The surface this nanobody covers is a patch of strands and loops on a lipoprotein from Mucilaginibacter, where methionines and other hydrophobic side chains lie among polar and acidic ones. The target sequence may represent just one domain of the protein.

Target: MKTTLKPNTLFTALLVALSFAVASCKKDKNAKEAEGIIMNTGTPAADGCGWLIQMNNVMYSPDNLPASFMQDSMQVKVTYNTLTTRFSCGMIAGNGFPQIHLTNIRKK

Starting nanobody: QVQLVESGGGLVRTGGSLRLSCAASGSPFSIFLAKWYRQAPGLQREWIATIARSGRATYASSVEGRFTGSRENEETVYLYLNNLEPEDTAVYYCEVIDLYTLQLYWGQGTQVTVSS

Co-folded model of the target and the binder:
């Protein structure tokens, strides 16, 4: 008596294994995406404001720019959150540059 | 209102030299950072030099050793183009950040043409 072999069981197991391959990507819905240009404005001792990112004609001060991206005029793609803080340095007028926190950065 | 004007372009032979000028006007204005770009027909704009507030300059590898950027005063920067090659033919633009407003300004560009 050969009732232990169920062809539907083999097909069902195969289909179930395939159905769990779907990866889910989570995106921070408050994060912003933009293209930018890395700018070395010089150290404060040299009358600069450090490393900034130009995005859409606005200069931003990142609080976490990786050292590997510290290259003047590098074109980048960034994902970032806007911070409530601003970065002020010696000579500039007003409230300084709006600050951002990078959640992703890559060379364009 | 601020006006930014590039000048000093022209036609030169291979090996020639030019001095480009980028002058800002509009009160008050002081250059915090200046950048030089160029754009040849059909190509994307290429960064070539940055002049920091201190006057220190940095360069793209394509022009390093041949081009020199300098700060003249609060409202004017220069780009000296030496040993020009036909590949340097482009419209040259300057972009500045004003110290007071932190706004970015571009000029109209100045044409540089290098003949063989």
């Amino acid at each position: 008596m050969k009732t232990t072999l169920k062809p539907n069981t083999l097909f069902t197991a195969l289909l179930v294994a395939l159905s769990f391959a779907v990866a889910s990507c989570k995106k921070d819905k408050n994060a912003k995406e933009a293209e930018g240009i890395i700018m070395n404005t010089g150290t404060p001792a040299a009358d600069g404001c450090g490393w900034l990112i130009q995005m859409n004609n606005v200069m931003y001060s990142p609080d976490n720019l990786p050292a590997s991206f510290m290259q003047d005029s590098m074109q980048v793609k960034v994902t970032y959150n806007t911070l409530t803080t601003r970065f002020s340095c010696g000579m500039i007028a007003g409230n300084g540059f709006p600050q951002i926190h990078l959640t992703n950065i890559r060379k364009k | 209102q601020v006006q930014l004007v590039e000048s000093g372009g022209g036609l030169v032979r291979t090996g020639g030299s030019l001095r480009l000028s980028c002058a800002a006007s509009g009160s008050p204005f002081s250059i915090f950072l200046a950048k030089w770009y160029r754009q040849a027909p059909g190509l994307q704009r290429e960064w070539i030099a940055t002049i920091a507030r201190s006057g220190r300059a940095t360069y793209a590898s394509s022009v390093e050793g041949r081009f020199t950027g300098s700060r003249e005063n609060e409202e004017t920067v220069y780009l000296y183009l030496n040993n020009l090659e036909p590949e340097d033919t482009a419209v040259y633009y300057c972009e500045v950040i004003d110290l007071y407003t932190l706004q970015l300004y571009w000029g109209q560009g100045t044409q540089v043409t290098v003949s063989s």

Residues are numbered sequentially along each chain, not by an antibody scheme. Every structure and outcome here is a computed prediction, with no binding measurements behind it. Each step makes one replacement in the running best, which is initially the starting nanobody.

## Step 1: Position 104

Q: What does Leu104Arg do in the binder's CDR3?

A: Predicted affinity is far lower. Leucine rests against the target's Gln54, Asn57 and Met59, whereas arginine leaves the model without a reliable pose. A long, charged side chain probably suits this partly hydrophobic spot poorly.

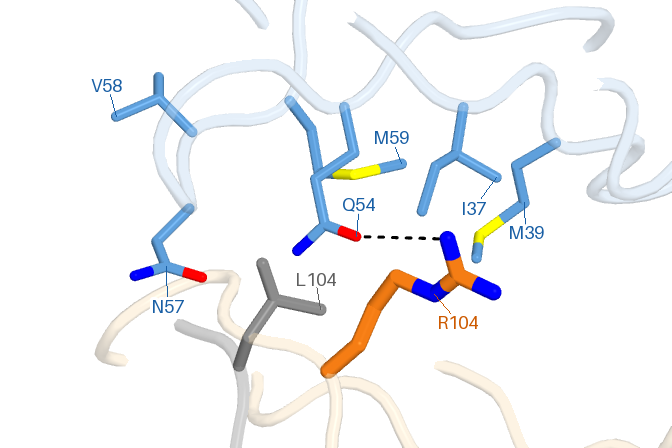
Leu104Arg near the target's Gln54, Asn57 and Met59, with the old side chain gray, the new one orange and target residues blue. Only one of the repeated predictions is pictured each time, with dashes for its possible hydrogen bonds; the discussion ignores those that don't recur across predictions.

## Step 2: Position 50

Q: How does Thr50Asp fare in CDR2?

A: It is far superior by the score and becomes the running best. Threonine hydrogen-bonds to the target's Asp72, while aspartate only grazes Asn40 and Thr41.

The pose shifts, however. Binder Lys35 trades its hydrogen bond with target Ser73 for one with the Asn40 backbone, and binder Tyr37 now contacts and hydrogen-bonds to Asp72. Binder Phe32 leaves Thr41 and Gly48. The benefit probably comes from this rearrangement, since the aspartate itself touches so little.

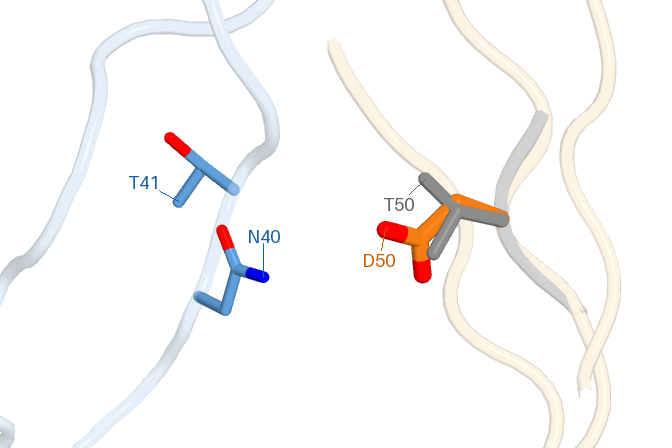
Thr50Asp beside target Asn40 and Thr41, with the old binder overlaid on the new pose.

## Step 3: Position 95

Q: What follows from Glu95Met in CDR3?

A: The design is far inferior by the score. Methionine packs against target Met39, which glutamate only brushes. But the binder loses Tyr37's packing on Asp72, Arg45's hydrogen bond to Ser73 and Ile97's contact with Phe97. Those losses seem to outweigh the local gain.

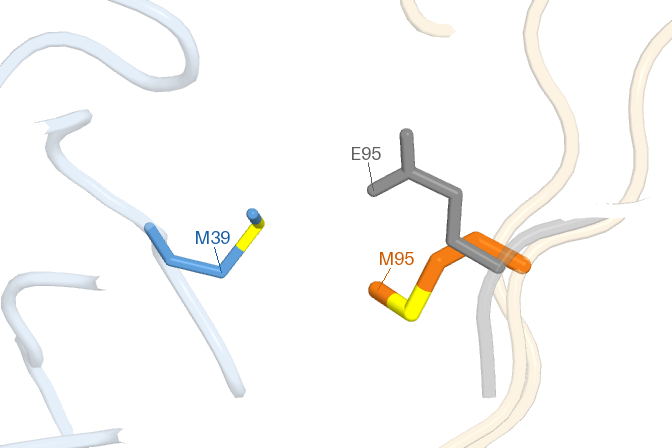
Glu95Met next to target Met39.

## Step 4: Position 35

Q: What happens with Lys35Trp in CDR1?

A: Predicted affinity falls sharply, and no dependable pose emerges. Lysine lies along target Met39, hydrogen-bonds to the Asn40 backbone and forms a salt bridge with Asp72. Tryptophan's bulky, neutral rings are unlikely to reproduce that combination.

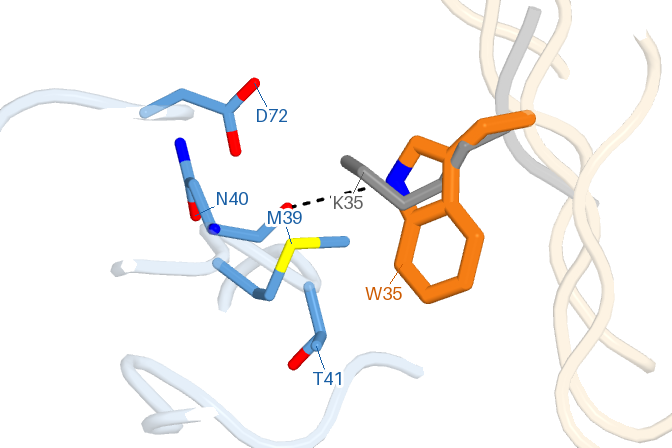
Lys35Trp among target Met39, Asn40, Thr41 and Asp72.

## Step 5: Position 104

Q: And Leu104Phe in CDR3?

A: Predicted affinity is much lower. Phenylalanine keeps leucine's packing on target Met39, Gln54 and Met59 and its backbone hydrogen bond with Asn57, and adds packing on Asn57. These contacts do not explain the drop, though a rigid ring may fit less comfortably.

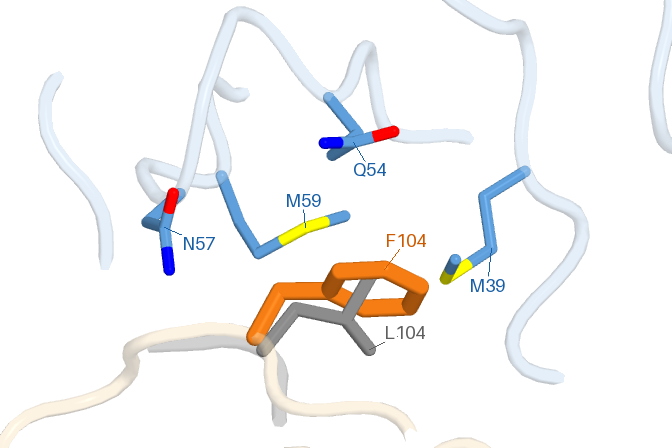
Leu104Phe with target Met39, Gln54, Asn57 and Met59.

## Step 6: Position 33

Q: What is the effect of Leu33Arg in CDR1?

A: By the score, it is far inferior. Leucine sits against target Thr41, and with arginine the complex cannot be placed with confidence. This spot may have neither room nor a partner for a large, charged group.

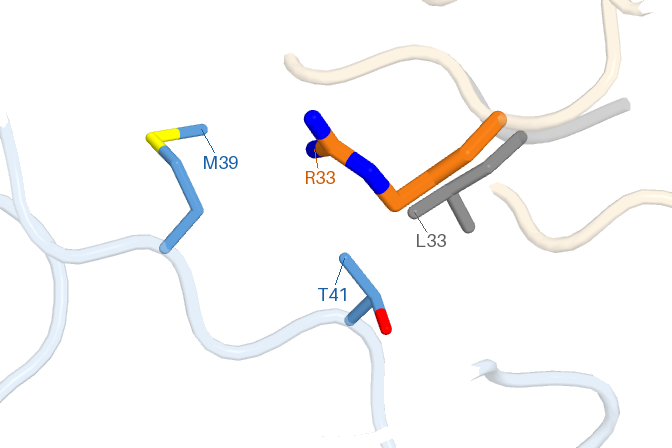
Leu33Arg near target Met39 and Thr41.

## Step 7: Position 53

Q: How does Arg53Ile compare in CDR2?

A: Predicted affinity is lower. Both side chains touch target Met91, so a hydrophobic replacement brings no new partner. Binder Ile97 also loses contact with target Phe97, which may contribute to the decline.

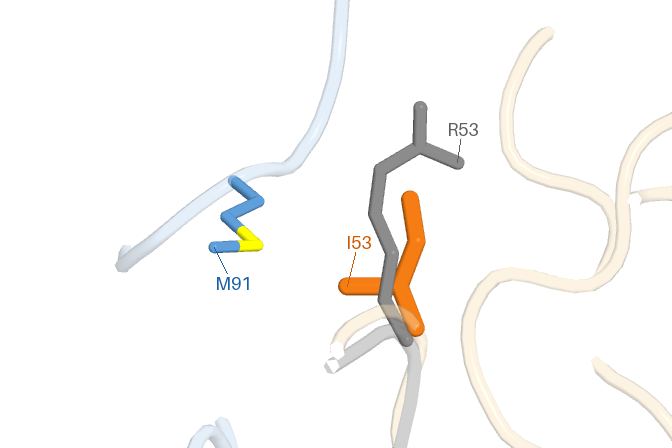
Arg53Ile beside target Met91.

## Step 8: Position 97

Q: What comes of Ile97Val in CDR3?

A: The result is far inferior by the score. Isoleucine reaches the target's Phe97, while valine, one carbon smaller, merely skims Met39. Binder Arg56 also leaves Ala46, and binder Gln103 loses its hydrogen bond to Asn57. The extra reach seems to help seat the loop.

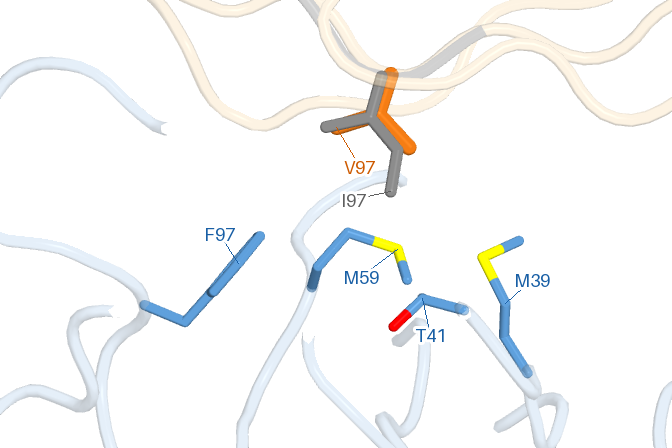
Ile97Val with target Met39, Thr41, Met59 and Phe97.

## Step 9: Position 102

Q: What does Leu102Phe change in CDR3?

A: It makes predicted affinity far lower. Leucine nestles against target Ile92, Gly96 and Phe97. The ring keeps Gly96 and Phe97 but loses Ile92, and binder Gln103's bond to Asn57 disappears. Shape appears to matter here as well as hydrophobicity.

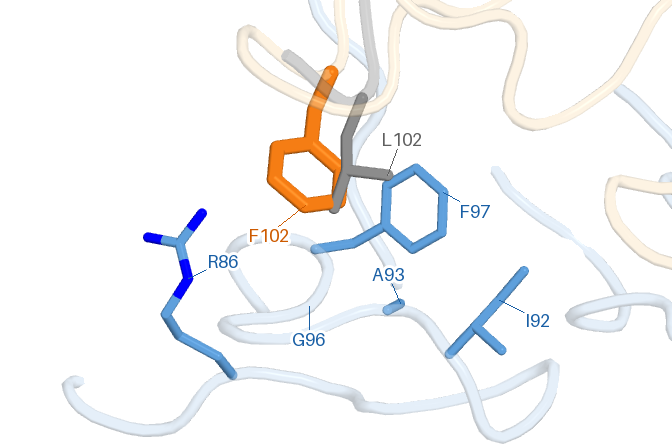
Leu102Phe near target Ile92, Gly96 and Phe97.

## Step 10: Position 99

Q: How does Leu99Arg turn out in CDR3?

A: Predicted affinity is higher, and this replacement joins Asp50 in the running best. Leucine touches only target Ile92. Arginine stretches along Met91, Ile92 and Ala93 and hydrogen-bonds to the Met91 backbone, while its own backbone pairs with that of Ala93. A long stem with a hydrogen-donating tip plausibly suits a loop offering both hydrophobic side chains and accessible backbone.

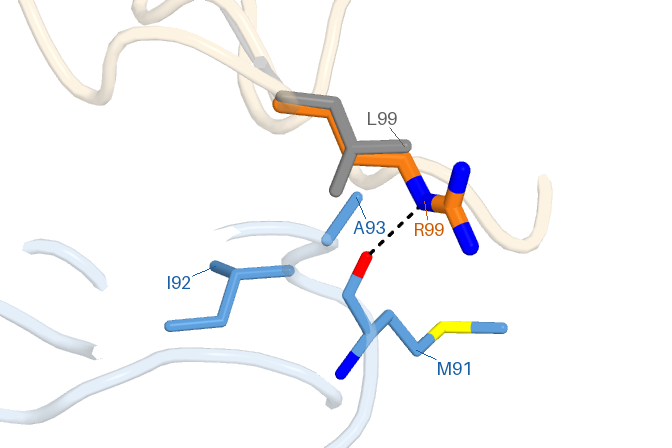
Leu99Arg alongside target Met91, Ile92 and Ala93.

## Step 11: Position 100

Q: Where does Tyr100Phe, in CDR3, leave the design?

A: It is about level by the score, so the running best keeps tyrosine. Either ring rests on target Ala93, suggesting that the hydroxyl contributes little.

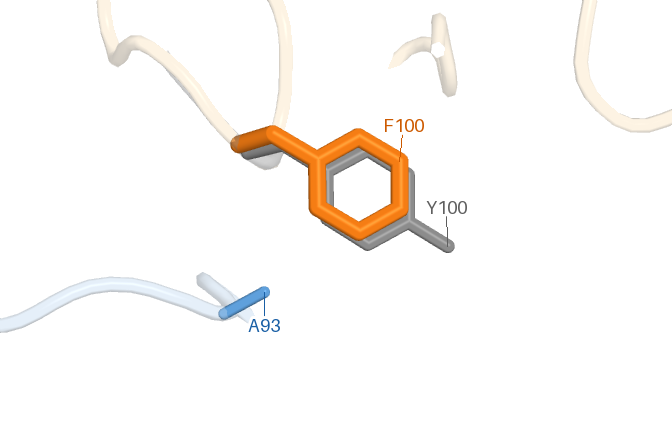
Tyr100Phe next to target Ala93.

## Step 12: Position 99

Q: What about Arg99Glu in CDR3?

A: Predicted affinity is lower. Arginine's contacts along target Met91, Ile92 and Ala93 vanish, glutamate finds no lasting partner, and binder Phe32 loses Met91. The likely reason is that glutamate is shorter and its carboxylate cannot donate a hydrogen bond to a backbone carbonyl.

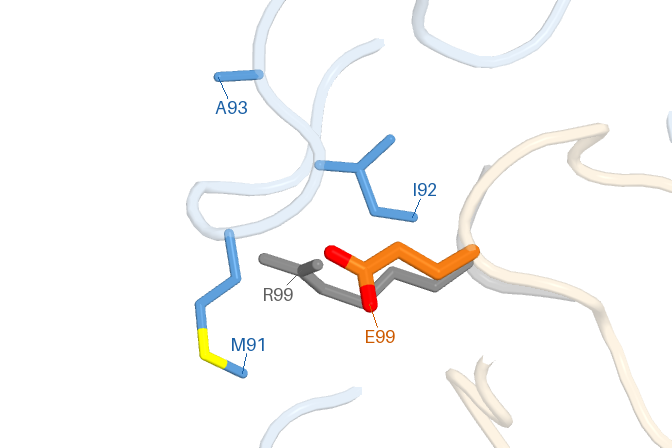
Arg99Glu by target Met91, Ile92 and Ala93.

## Step 13: Position 35

Q: How does Lys35Arg perform in CDR1?

A: It is far inferior by the score. Arginine preserves the bond to the target's Asn40 backbone and the Asp72 salt bridge, but not the packing on Met39. Binder Tyr37, Arg45 and Gln103 lose their hydrogen bonds to Asp72, Ser73 and Asn57, respectively. Positive charge alone seems insufficient, perhaps because the broader tip unsettles the fit.

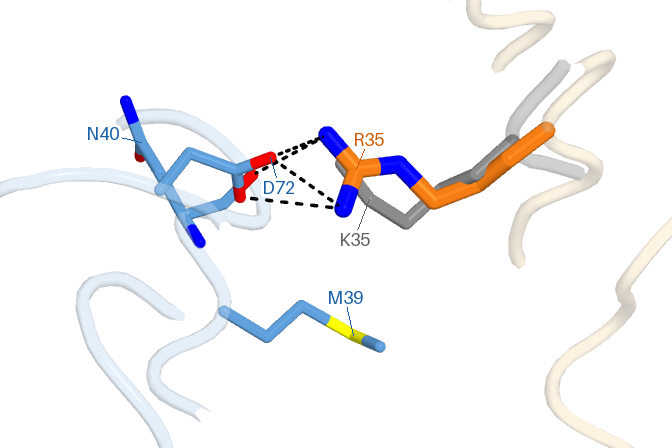
Lys35Arg with target Met39, Asn40 and Asp72.

## Step 14: Position 102

Q: What results from Leu102Gly in CDR3?

A: Predicted affinity drops a long way. Leucine's packing on target Ile92, Gly96 and Phe97 gives way to glancing contact with Met59, Ile92 and Phe97. Binder Arg99 stops packing on Met91, and the Arg45–Ser73 and Gln103–Asn57 hydrogen bonds to the target go too. Removing the side chain probably leaves a gap and loosens the loop.

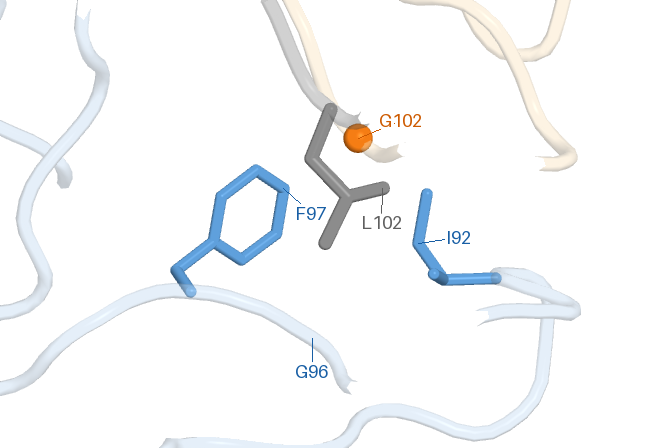
Leu102Gly near target Ile92, Gly96 and Phe97.

## Step 15: Position 103

Q: What does Gln103Leu bring to CDR3?

A: The design is superior by the score, and the running best now carries Leu103 along with Asp50 and Arg99. Glutamine hydrogen-bonds to target Asn57, whereas leucine packs against both Asn57 and Val58. Covering nonpolar surface may be worth more here than a hydrogen bond that water could also supply.

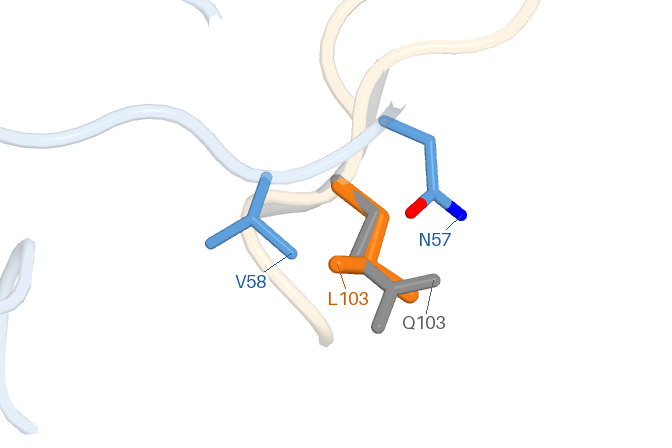
Gln103Leu beside target Asn57 and Val58.

## Step 16: Position 35

Q: What is the outcome of Lys35Thr in CDR1?

A: Predicted affinity is far lower. Threonine keeps none of lysine's contacts with target Met39, Asn40 and Asp72, presumably being too short and lacking the charge. Binder Tyr37 also loses its bond to Asp72, and binder Arg45 comes away from Ser73.

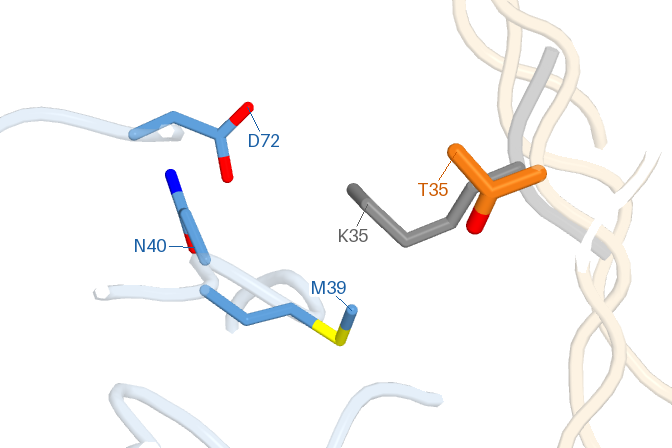
Lys35Thr near target Met39, Asn40 and Asp72.

## Step 17: Position 102

Q: How does the design respond to Leu102Pro in CDR3?

A: It is inferior by the score. Proline gives up target Ile92 and Gly96, keeps Phe97, and adds Pro98 and a backbone hydrogen bond with Met59. Elsewhere, binder Phe32 gains Gly48 and Ile97 gains Met59, but Arg99 stops packing on Met91 and Leu104 on Asn57. The new contacts apparently offer only partial compensation.

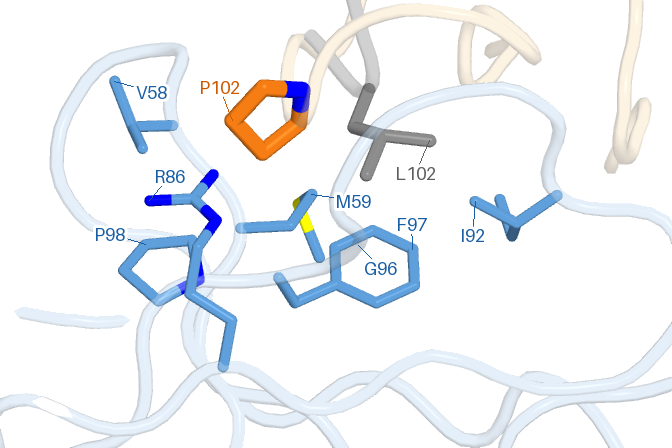
Leu102Pro among target Met59, Ile92, Gly96, Phe97 and Pro98.

## Step 18: Position 35

Q: And Lys35Phe in CDR1?

A: Predicted affinity is lower. The ring packs on target Met39 and Thr41 but forfeits the Asn40 hydrogen bond and Asp72 salt bridge. Binder Phe32 picks up Gly90 and Ile97 picks up Met59, while Tyr37 loses its bond to Asp72 and Arg53 leaves Met91. The added packing may explain why this costs less than the other replacements here, yet lysine's combination still appears to fit best.

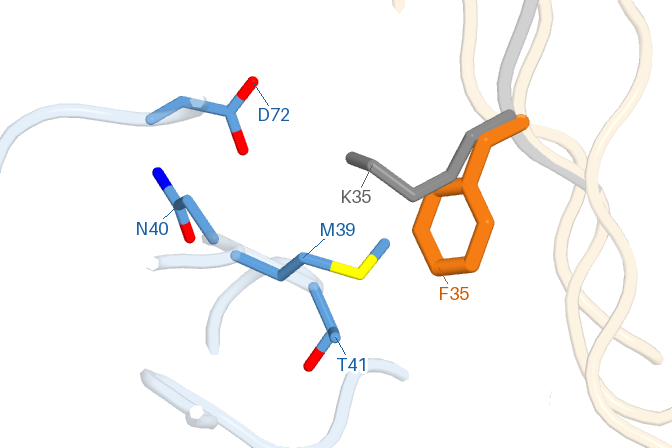
Lys35Phe with target Met39, Asn40, Thr41 and Asp72.

## Step 19: Position 104

Q: What happens with Leu104Ser in CDR3?

A: The score marks it as far inferior. Serine keeps the backbone bond with target Asn57 and hydrogen-bonds to Gln54, but leucine's packing, including that on Met39 and Met59, is gone. Binder Phe32, Glu95 and Ile97 gain contacts, while Tyr37 loses its bond to Asp72 and Arg45 leaves Ser73. Together with arginine and phenylalanine, this points to a site that prefers a medium-sized aliphatic side chain.

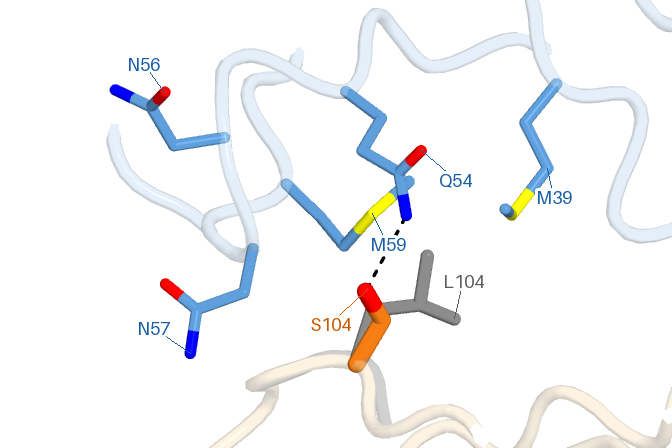
Leu104Ser near target Met39, Gln54, Asn57 and Met59.

## What this target wants

The overall best design combines Thr50Asp, Leu99Arg and Gln103Leu. Its predicted affinity is far higher than that of the starting nanobody, and its interface is modelled with confidence.

Final nanobody: QVQLVESGGGLVRTGGSLRLSCAASGSPFSIFLAKWYRQAPGLQREWIADIARSGRATYASSVEGRFTGSRENEETVYLYLNNLEPEDTAVYYCEVIDRYTLLLYWGQGTQVTVSS

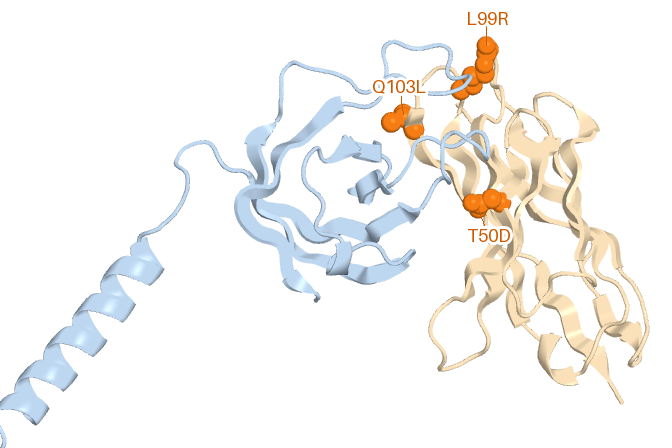
The final complex, with the target pale blue, the binder pale orange and side chains that differ from the start as orange spheres.

The predictions favor a polar anchor around binder Lys35, whose slender stem covers target Met39 while its charged tip engages Asn40 and Asp72. Framework residues Tyr37 and Arg45 add hydrogen bonds to the target's Asp72 and Ser73. Aspartate at binder position 50 favors this pose, apparently indirectly.

Elsewhere, they favor branched aliphatic side chains on the binder: Leu33 against Thr41, Ile97 against Phe97, Leu102 against Ile92 and Phe97, Leu103 against Asn57 and Val58, and Leu104 against Met39 and Met59. Along the target loop from Met91 to Ala93, arginine is preferred at binder position 99, and either tyrosine or phenylalanine serves at 100.

The changes to avoid, on these predictions, are replacing Lys35 even with arginine, putting arginine at 33 or 104 or glutamate at 99, shrinking 97, 102 or 104, and enlarging 102 or 104 to phenylalanine. Hydrophobic replacements for Arg53 and Glu95 are also disfavored, so added hydrophobicity seems to pay only where its shape fits and the surrounding contacts survive.